Scientist: The target is the DNA-directed RNA polymerase subunit alpha C-terminal domain-containing protein from Serratia fonticola: MNIELNQEEATQIIELINQAWLDGFDNQELNSVFEKLKLALEQDSLKGDSLLVKIEHLGISTRTKNIFTSNGILTVGELINLGVIGALKLNNFGRGAQSEVTTALLKLGLTWPIRGGNNHG

The starting design is a 64-residue minibinder: SPERERERAELSRRFTPMLRRLSELLDLVIAIKGGEAEERRSAAISAAISVAPEAQELLRLIRQ

Here is the predicted structure of the unmutated complex.
């Protein structure tokens, strides 16, 4: 079955979005790509069970895990609700940690939204 | 350098249409489901994937 957007196919688009955000691009076209990629991944296979995965089981550094756990973020679902912008407000969370988390979520078939679950308009 | 800044601005102007094209291809991926449309969906996915590396190379050049 080649009709689904698989993890390898999504990686290039996710990496593009993350690099553009890190370079300070914030335009309507980039946001449109992100929202549509999110919809396409949800349509093809994203399951709620991935949201229950504990932060401790992600393939991210102990330092990054500690940033989240010290702020009460313990599951992937809570991480998705935090969003990239929310995470960047945490002490000691920078672009390196952002890249780690984006990659780890991709391995679960998830995108890390720029804004948390309550800010999506 | 001033020449680099002009080059960066020009590359950024090319970046936005690539994002627009990618967004349009993802619209097709979202809209096309199942059945007789599987080949069209696969073609839209393949096209979207081929835009991404081109856009990423442009972004890399912008960063230099």
């Amino acid at each position: 079955m080649n009709i689904e957007l698989n993890q390898e196919e999504a990686t290039q688009i996710i990496e593009l979005i993350n690099q553009a955000w890190l370079d300070g691009f914030d335009n309507q076209e980039l946001n449109s790509v992100f929202e549509k990629l999110k919809l396409a991944l949800e349509q093809d296979s994203l399951k709620g069970d991935s949201l229950l995965v504990k932060i401790e089981h992600l393939g991210i550094s102990t330092r990054t895990k500690n940033i989240f756990t010290s702020n009460g973020i313990l599951t992937v679902g809570e991480l998705i609700n935090l969003g990239v912008i929310g995470a960047l407000k945490l002490n000691n969370f920078g672009r390196g940690a952002q890249s780690e988390v984006t990659t780890a979520l991709l391995k679960l078939g998830l995108t890390w939204p720029i804004r948390g679950g309550n800010n999506h308009g | 350098s001033p020449e680099r800044e002009r080059e960066r601005a020009e590359l950024s102007r090319r970046f936005t249409p690539m994002l627009r094209r990618l967004s349009e291809l993802l619209d097709l991926v979202i809209a096309i489901k199942g059945g007789e449309a599987e080949e069209r969906r696969s073609a839209a996915i393949s096209a979207a994937i081929s835009v991404a590396p081109e856009a990423q190379e442009l972004l890399r050049l912008i960063r230099q």

Colleague: All the structures and binding outcomes here are computed, and none is measured.

Scientist: The first candidate makes two replacements in the binder's second helix, A52S and R63K. A52 rests against target Q12 and I13, while R63 hydrogen-bonds to target Q19 and forms a salt bridge with D23. What happens?

Colleague: It is predicted to bind far worse, with no reliable placement on the target. Serine may be too polar beside I13, or lysine may not reproduce arginine's bonding geometry. The starting design remains the reference, the best so far.

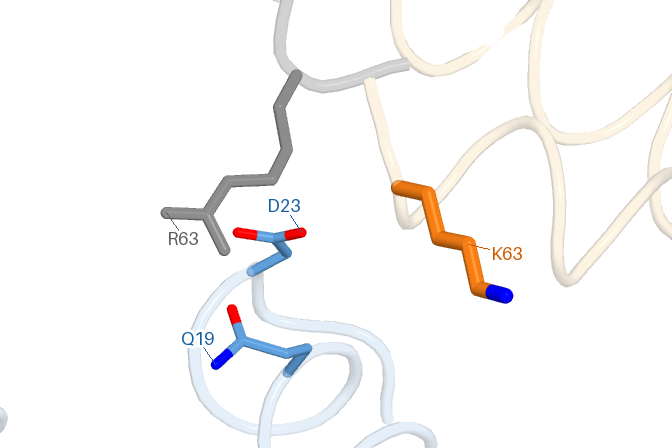
R63K laid onto the earlier design's pose near target Q19 and D23, with the old side chain gray, the new one orange and target residues blue. These views use one predicted model apiece and draw its polar contacts as dashes; the text follows the consensus of the predictions, so the two can differ.

Scientist: What about S12E? Binder S12, in the first helix, only grazes target F25.

Colleague: Predicted binding is worse, and the complex is uncertain. So slight an original contact explains little, and the reference stays.

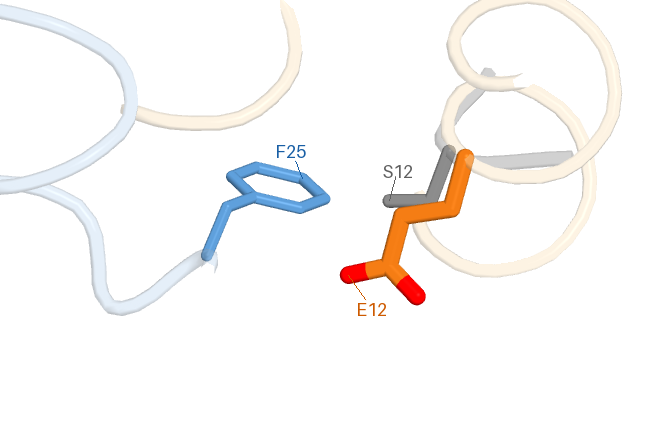
S12E beside target F25.

Scientist: And Q56M, where the binder's second helix lies against target L16?

Colleague: This candidate is predicted to bind better and becomes the reference. M56 keeps L16 and also reaches target E15 and Q19, although binder R41 loses a hydrogen bond to target Q43. A flexible, nonpolar side chain probably covers L16 and the neighboring carbon chains better than a polar amide does.

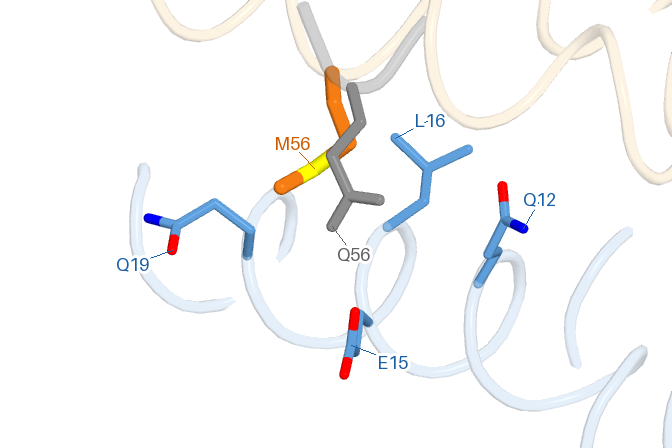
Q56M with target Q12, E15, L16 and Q19.

Scientist: Next come I30R and A55W. In the first helix, binder I30 nestles against target K36, L39 and A40, with a backbone hydrogen bond to Q43. In the second, A55 touches target L16.

Colleague: The pair is predicted to bind far worse, and no dependable structure emerges. Arginine could put positive charge near target K36, and tryptophan may not fit in an alanine's space. Either could be responsible.

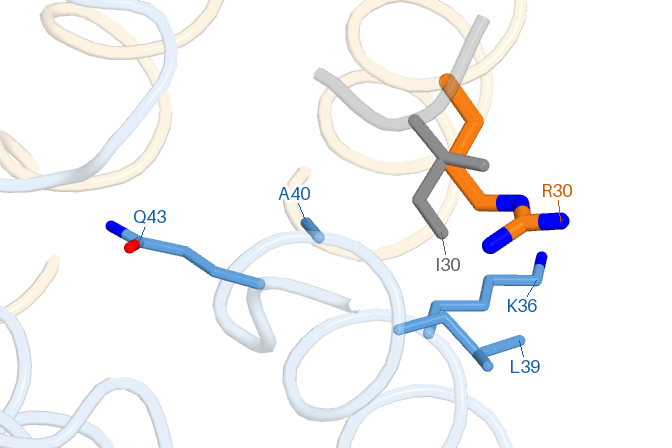
I30R with target K36, L39, A40 and Q43.

Scientist: How about I30K with R41L? Besides I30's contacts, this involves binder R41, which hydrogen-bonds to the backbone of target I3 and forms a salt bridge with D44.

Colleague: The prediction is far worse binding, without a trustworthy arrangement. Leucine cannot make either of R41's polar bonds, and lysine brings charge to a largely nonpolar contact. Both are plausible costs.

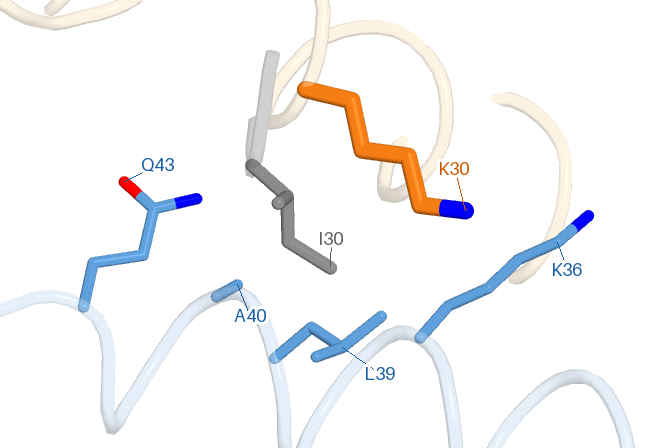
I30K with target K36, L39, A40 and Q43.

Scientist: Take I30W with I45M. I30 has the same partners, and binder I45, in the second helix, contacts target E4 and L5.

Colleague: These are predicted to bind far worse too, leaving the docking unresolved. Both keep nonpolar character, so shape may be the trouble: tryptophan is much bulkier than isoleucine, and methionine lacks its branch.

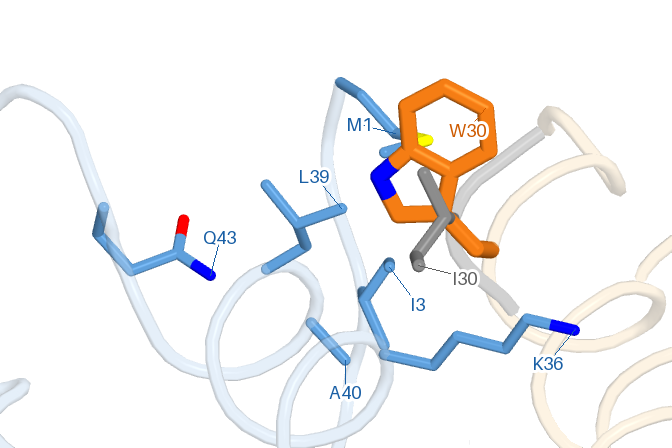
I30W with target M1, I3, K36, L39, A40 and Q43.

Scientist: What do S50P and P53I do in the binder's second helix? S50 has no lasting target contact, and P53 just brushes target Q12.

Colleague: Together they are predicted to bind far worse. I53 settles against Q12 and P50 makes no stable contact, while binder A52 loses its hold on target Q12 and I13. Proline lacks the backbone hydrogen that a helix uses for bonding, so moving it may reshape this stretch and displace A52.

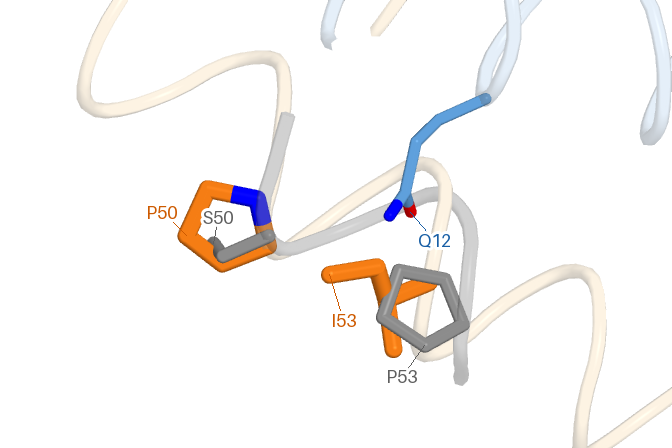
P53I and S50P with target Q12.

Scientist: Now V51A and M56Q. Binder V51 makes no consistent target contact, whereas M56 lies along target E15, L16 and Q19.

Colleague: Binding is predicted to be far worse, and the binder's position is unclear. Restoring glutamine presumably gives up methionine's gain. Shrinking V51 might also loosen the binder's own fold, but its share is unknown.

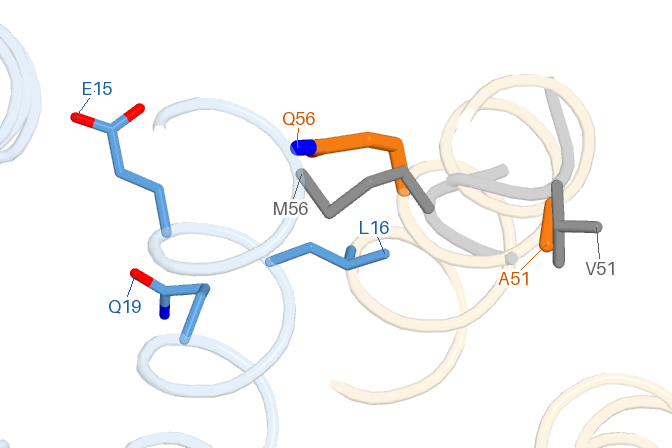
M56Q and V51A with target E15, L16 and Q19.

Scientist: And L26I alone? Binder L26, in the first helix, fits against target V33, K36 and L37.

Colleague: It is predicted to bind far worse, with no convincing complex. Isoleucine is the same size as leucine but branches closer to the backbone and favors helices less. This site seems to need leucine's shape as well as its hydrophobicity.

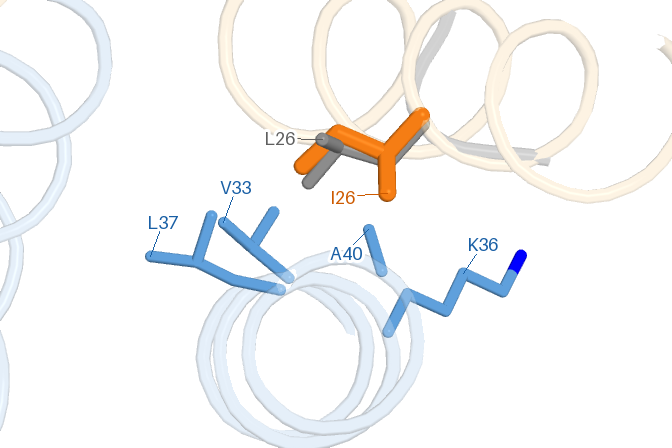
L26I with target V33, K36, L37 and A40.

Scientist: Consider D27Y with M56I. Binder D27, in the first helix, forms a salt bridge with target K36, and M56 spans target E15, L16 and Q19.

Colleague: Far worse binding is predicted, and the fit cannot be pinned down. Tyrosine removes the charge that pairs with K36, while isoleucine lacks methionine's reach. Their effects cannot be separated.

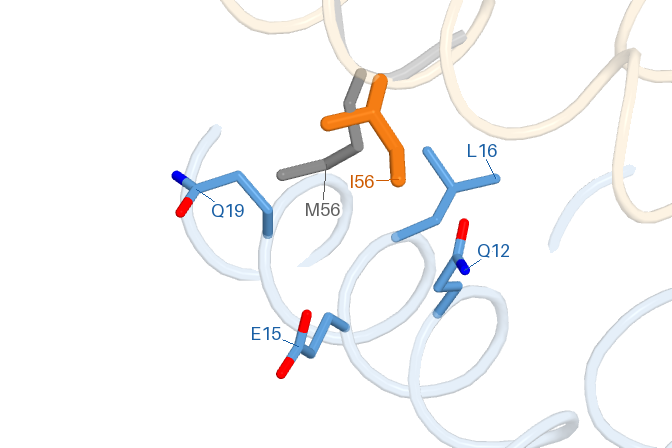
M56I laid onto the earlier design's pose, with target Q12, E15, L16 and Q19.

Scientist: What about E38R and R63M, at opposite ends of the binder's second helix? E38 touches target I3, and R63 pairs with target D23.

Colleague: This candidate is predicted to bind far worse and has no settled position. Methionine cannot form the salt bridge to D23, which is one possible cause. The charge reversal at 38 may contribute too.

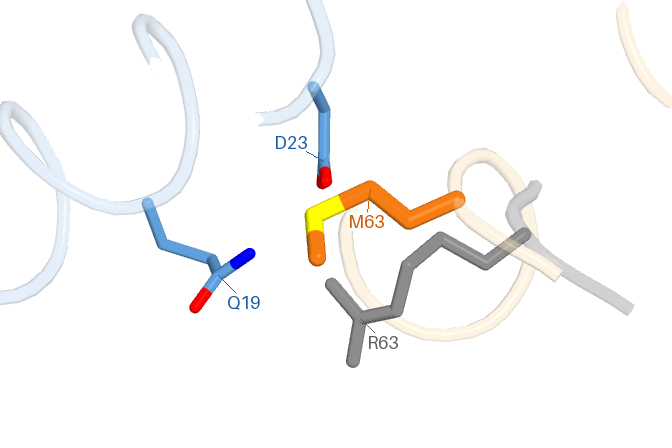
R63M laid onto the earlier design's pose, with target Q19 and D23.

Scientist: Then L22K. Binder L22, in the first helix, meets target I13 and V33.

Colleague: Predicted binding is far worse, and the modelled complex is unreliable. Those partners are nonpolar, so lysine would probably have to bury its charge with little compensation.

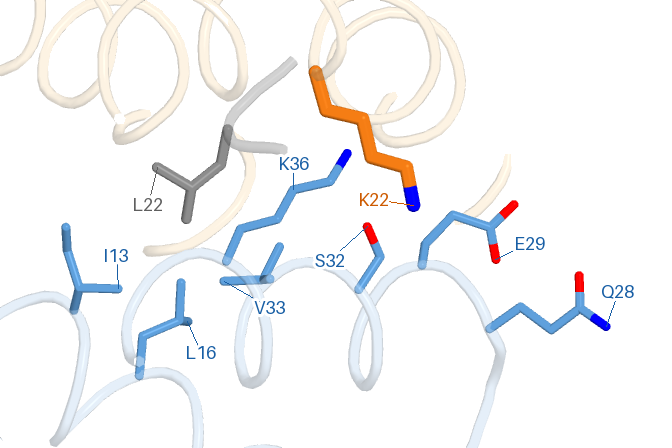
L22K laid onto the earlier design's pose, with target I13, L16, Q28, E29, S32, V33 and K36.

Scientist: How do F15L and R63E fare? Binder F15, in the first helix, sits against target L16, A20 and F25, and R63 has its salt bridge to target D23.

Colleague: They are predicted to bind far worse, with no clear binding mode. Glutamate would face a like charge at D23, and leucine would offer less surface than the aromatic ring. Either loss could matter.

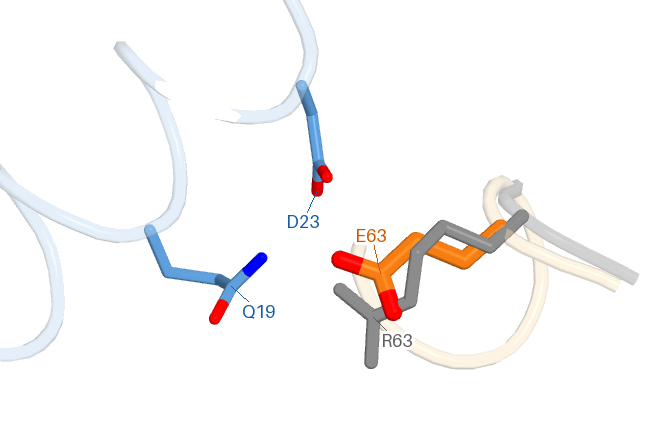
R63E laid onto the earlier design's pose, with target Q19 and D23.

Scientist: Next is S12E with S42R. Binder S12 has no persistent contact in this reference. S42, in the second helix, touches target M1 and hydrogen-bonds to the backbone of N2.

Colleague: The combination is predicted to bind better, and it becomes the reference. E12 rests on target F25. R42 lies against target N2, hydrogen-bonds to the backbones of N2 and E4, and forms a salt bridge with E9. Binder I49 gains target I13, while binder I45 loses target E4.

Scientist: Which replacement accounts for that?

Colleague: Possibly S42R, since arginine's length and charge suit exposed backbone oxygens beside an acidic residue. S12E alone was unfavorable, but that was before Q56M, so neither is isolated here.

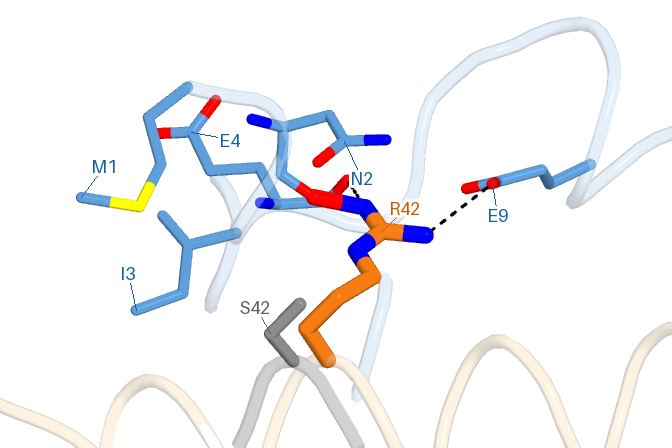
S42R with target M1, N2, I3, E4 and E9.

Scientist: What follows from R42D with I49L? R42 has those bonds to target N2, E4 and E9, and binder I49, further along the helix, contacts target E9 and I13.

Colleague: The candidate is predicted to bind far worse. D42 holds no lasting contact, L49 keeps only E9, and binder L22 also loses target I13. Aspartate is short and would repel E9, while the altered branching at 49 may disturb the packing around I13.

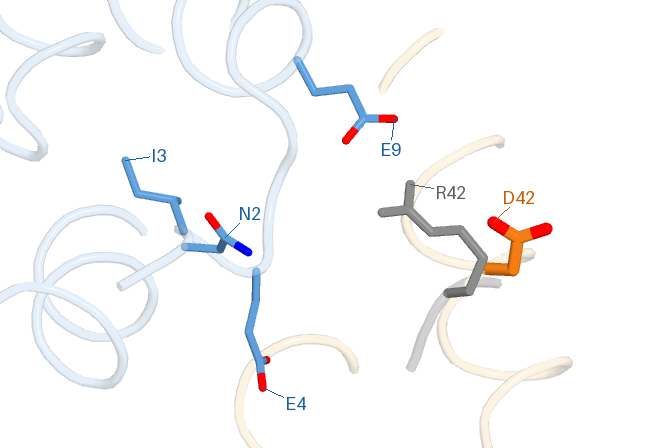
R42D with target N2, I3, E4 and E9.

Scientist: And V29I? Binder V29, late in the first helix, lightly touches target A40 and Q43.

Colleague: Predicted binding is about the same, so the reference stays. I29 only skims A40. At this edge of the interface, an extra carbon apparently matters little.

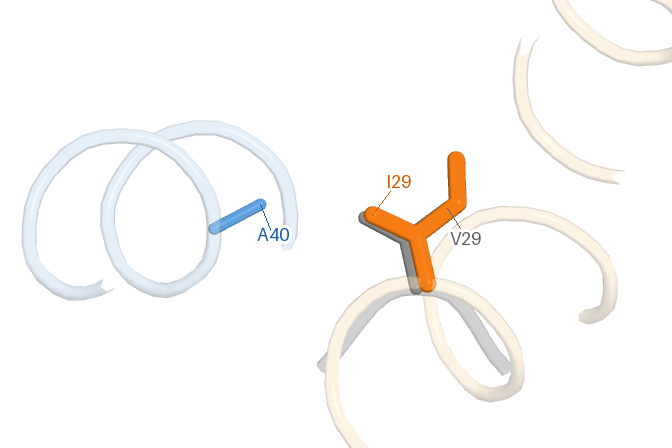
V29I beside target A40.

Scientist: What does I30Y do alone, at the binder position that meets target K36, L39, A40 and Q43?

Colleague: It is predicted to bind far worse, with no credible placement. This time the loss belongs to position 30 alone. Arginine, lysine, tryptophan and tyrosine all extend further than isoleucine, which suggests the site prefers a compact nonpolar side chain.

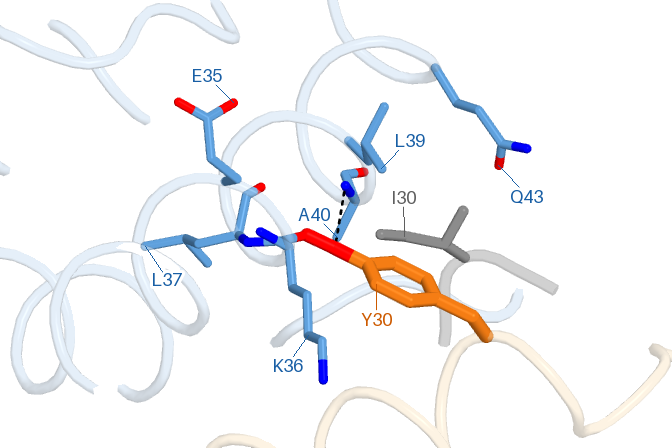
I30Y with target E35, K36, L37, L39, A40 and Q43.

Scientist: How about K33A and M56Y? K33, in the loop between the binder's helices, grazes target Q43, and M56 covers target E15, L16 and Q19.

Colleague: The prediction is far worse binding, and the docking is uncertain. A rigid ring may not follow the surface as methionine does, though a cost from changing the loop cannot be excluded.

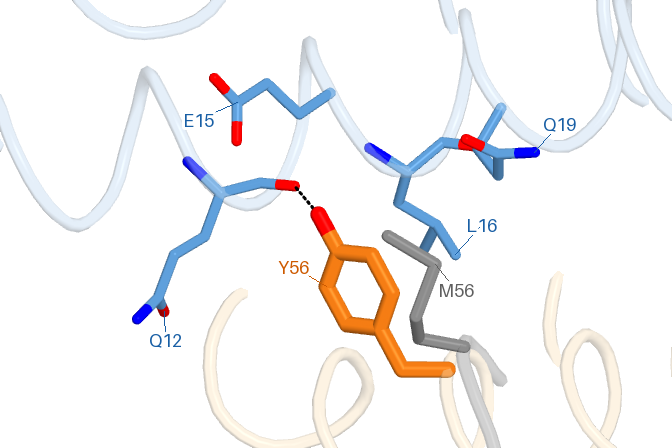
M56Y with target Q12, E15, L16 and Q19.

Scientist: And L28E with E38P? Binder L28, in the first helix, has no regular target contact, while E38 leans on target I3.

Colleague: This pair is predicted to bind better and becomes the reference. E28 makes no stable contact, and P38 only brushes target M1 and I3, so the contacts don't explain the gain. Proline might steady the start of the second helix, or glutamate might suit an exposed position.

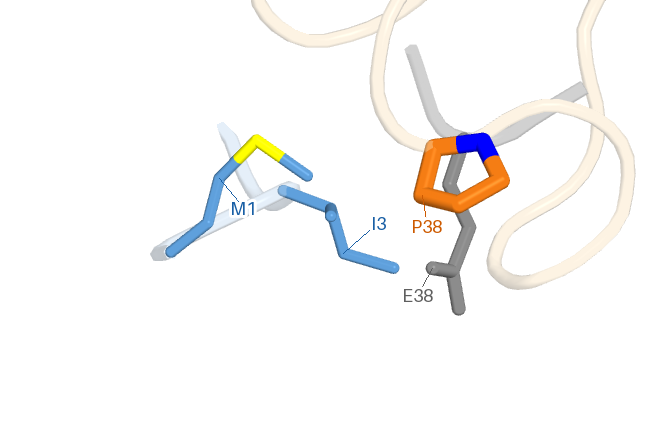
E38P with target M1 and I3.

Scientist: Which design is best overall?

Colleague: That one, which carries S12E, L28E, E38P, S42R and Q56M. It has a confidently modelled interface and is predicted to bind far better than the start: SPERERERAELERRFTPMLRRLSELLDEVIAIKGGEAPERRRAAISAAISVAPEAMELLRLIRQ

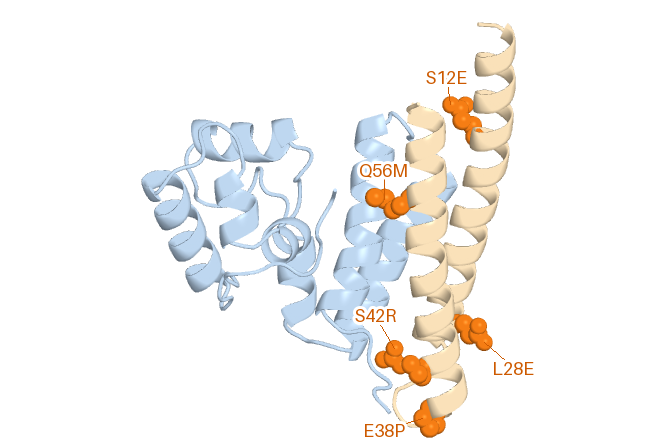
The whole final complex, with the target pale blue, the binder pale orange and side chains that differ from the start as orange spheres.

Scientist: So what does this target want from a binder?

Colleague: The predictions favor a closely fitted nonpolar center. In the binder's first helix, that means leucine at 22 against target I13 and V33, leucine at 26 against V33, K36 and L37, and compact isoleucine at 30 against K36, L39 and A40. Flexible methionine at 56 suits target L16. Binder F15, L19, I45, I49 and L59 extend the nonpolar surface, with small alanines at 52 and 55, though none of these is tested alone.

Around that center, the predictions favor complementary charges: binder arginines at 20, 41, 42 and 63 face target E29, D44, E9 and D23, respectively, and binder D27 faces target K36. R41 and R42 also bond to the backbone of the target's N-terminal loop. This evidence comes from modelled contacts and paired replacements, so each bond's worth is uncertain.

The predictions argue against charge at 22, altered branching at 26 and longer or bulkier residues at 30. More tentatively, they discourage breaking the salt bridges or moving the proline in the middle of the second helix.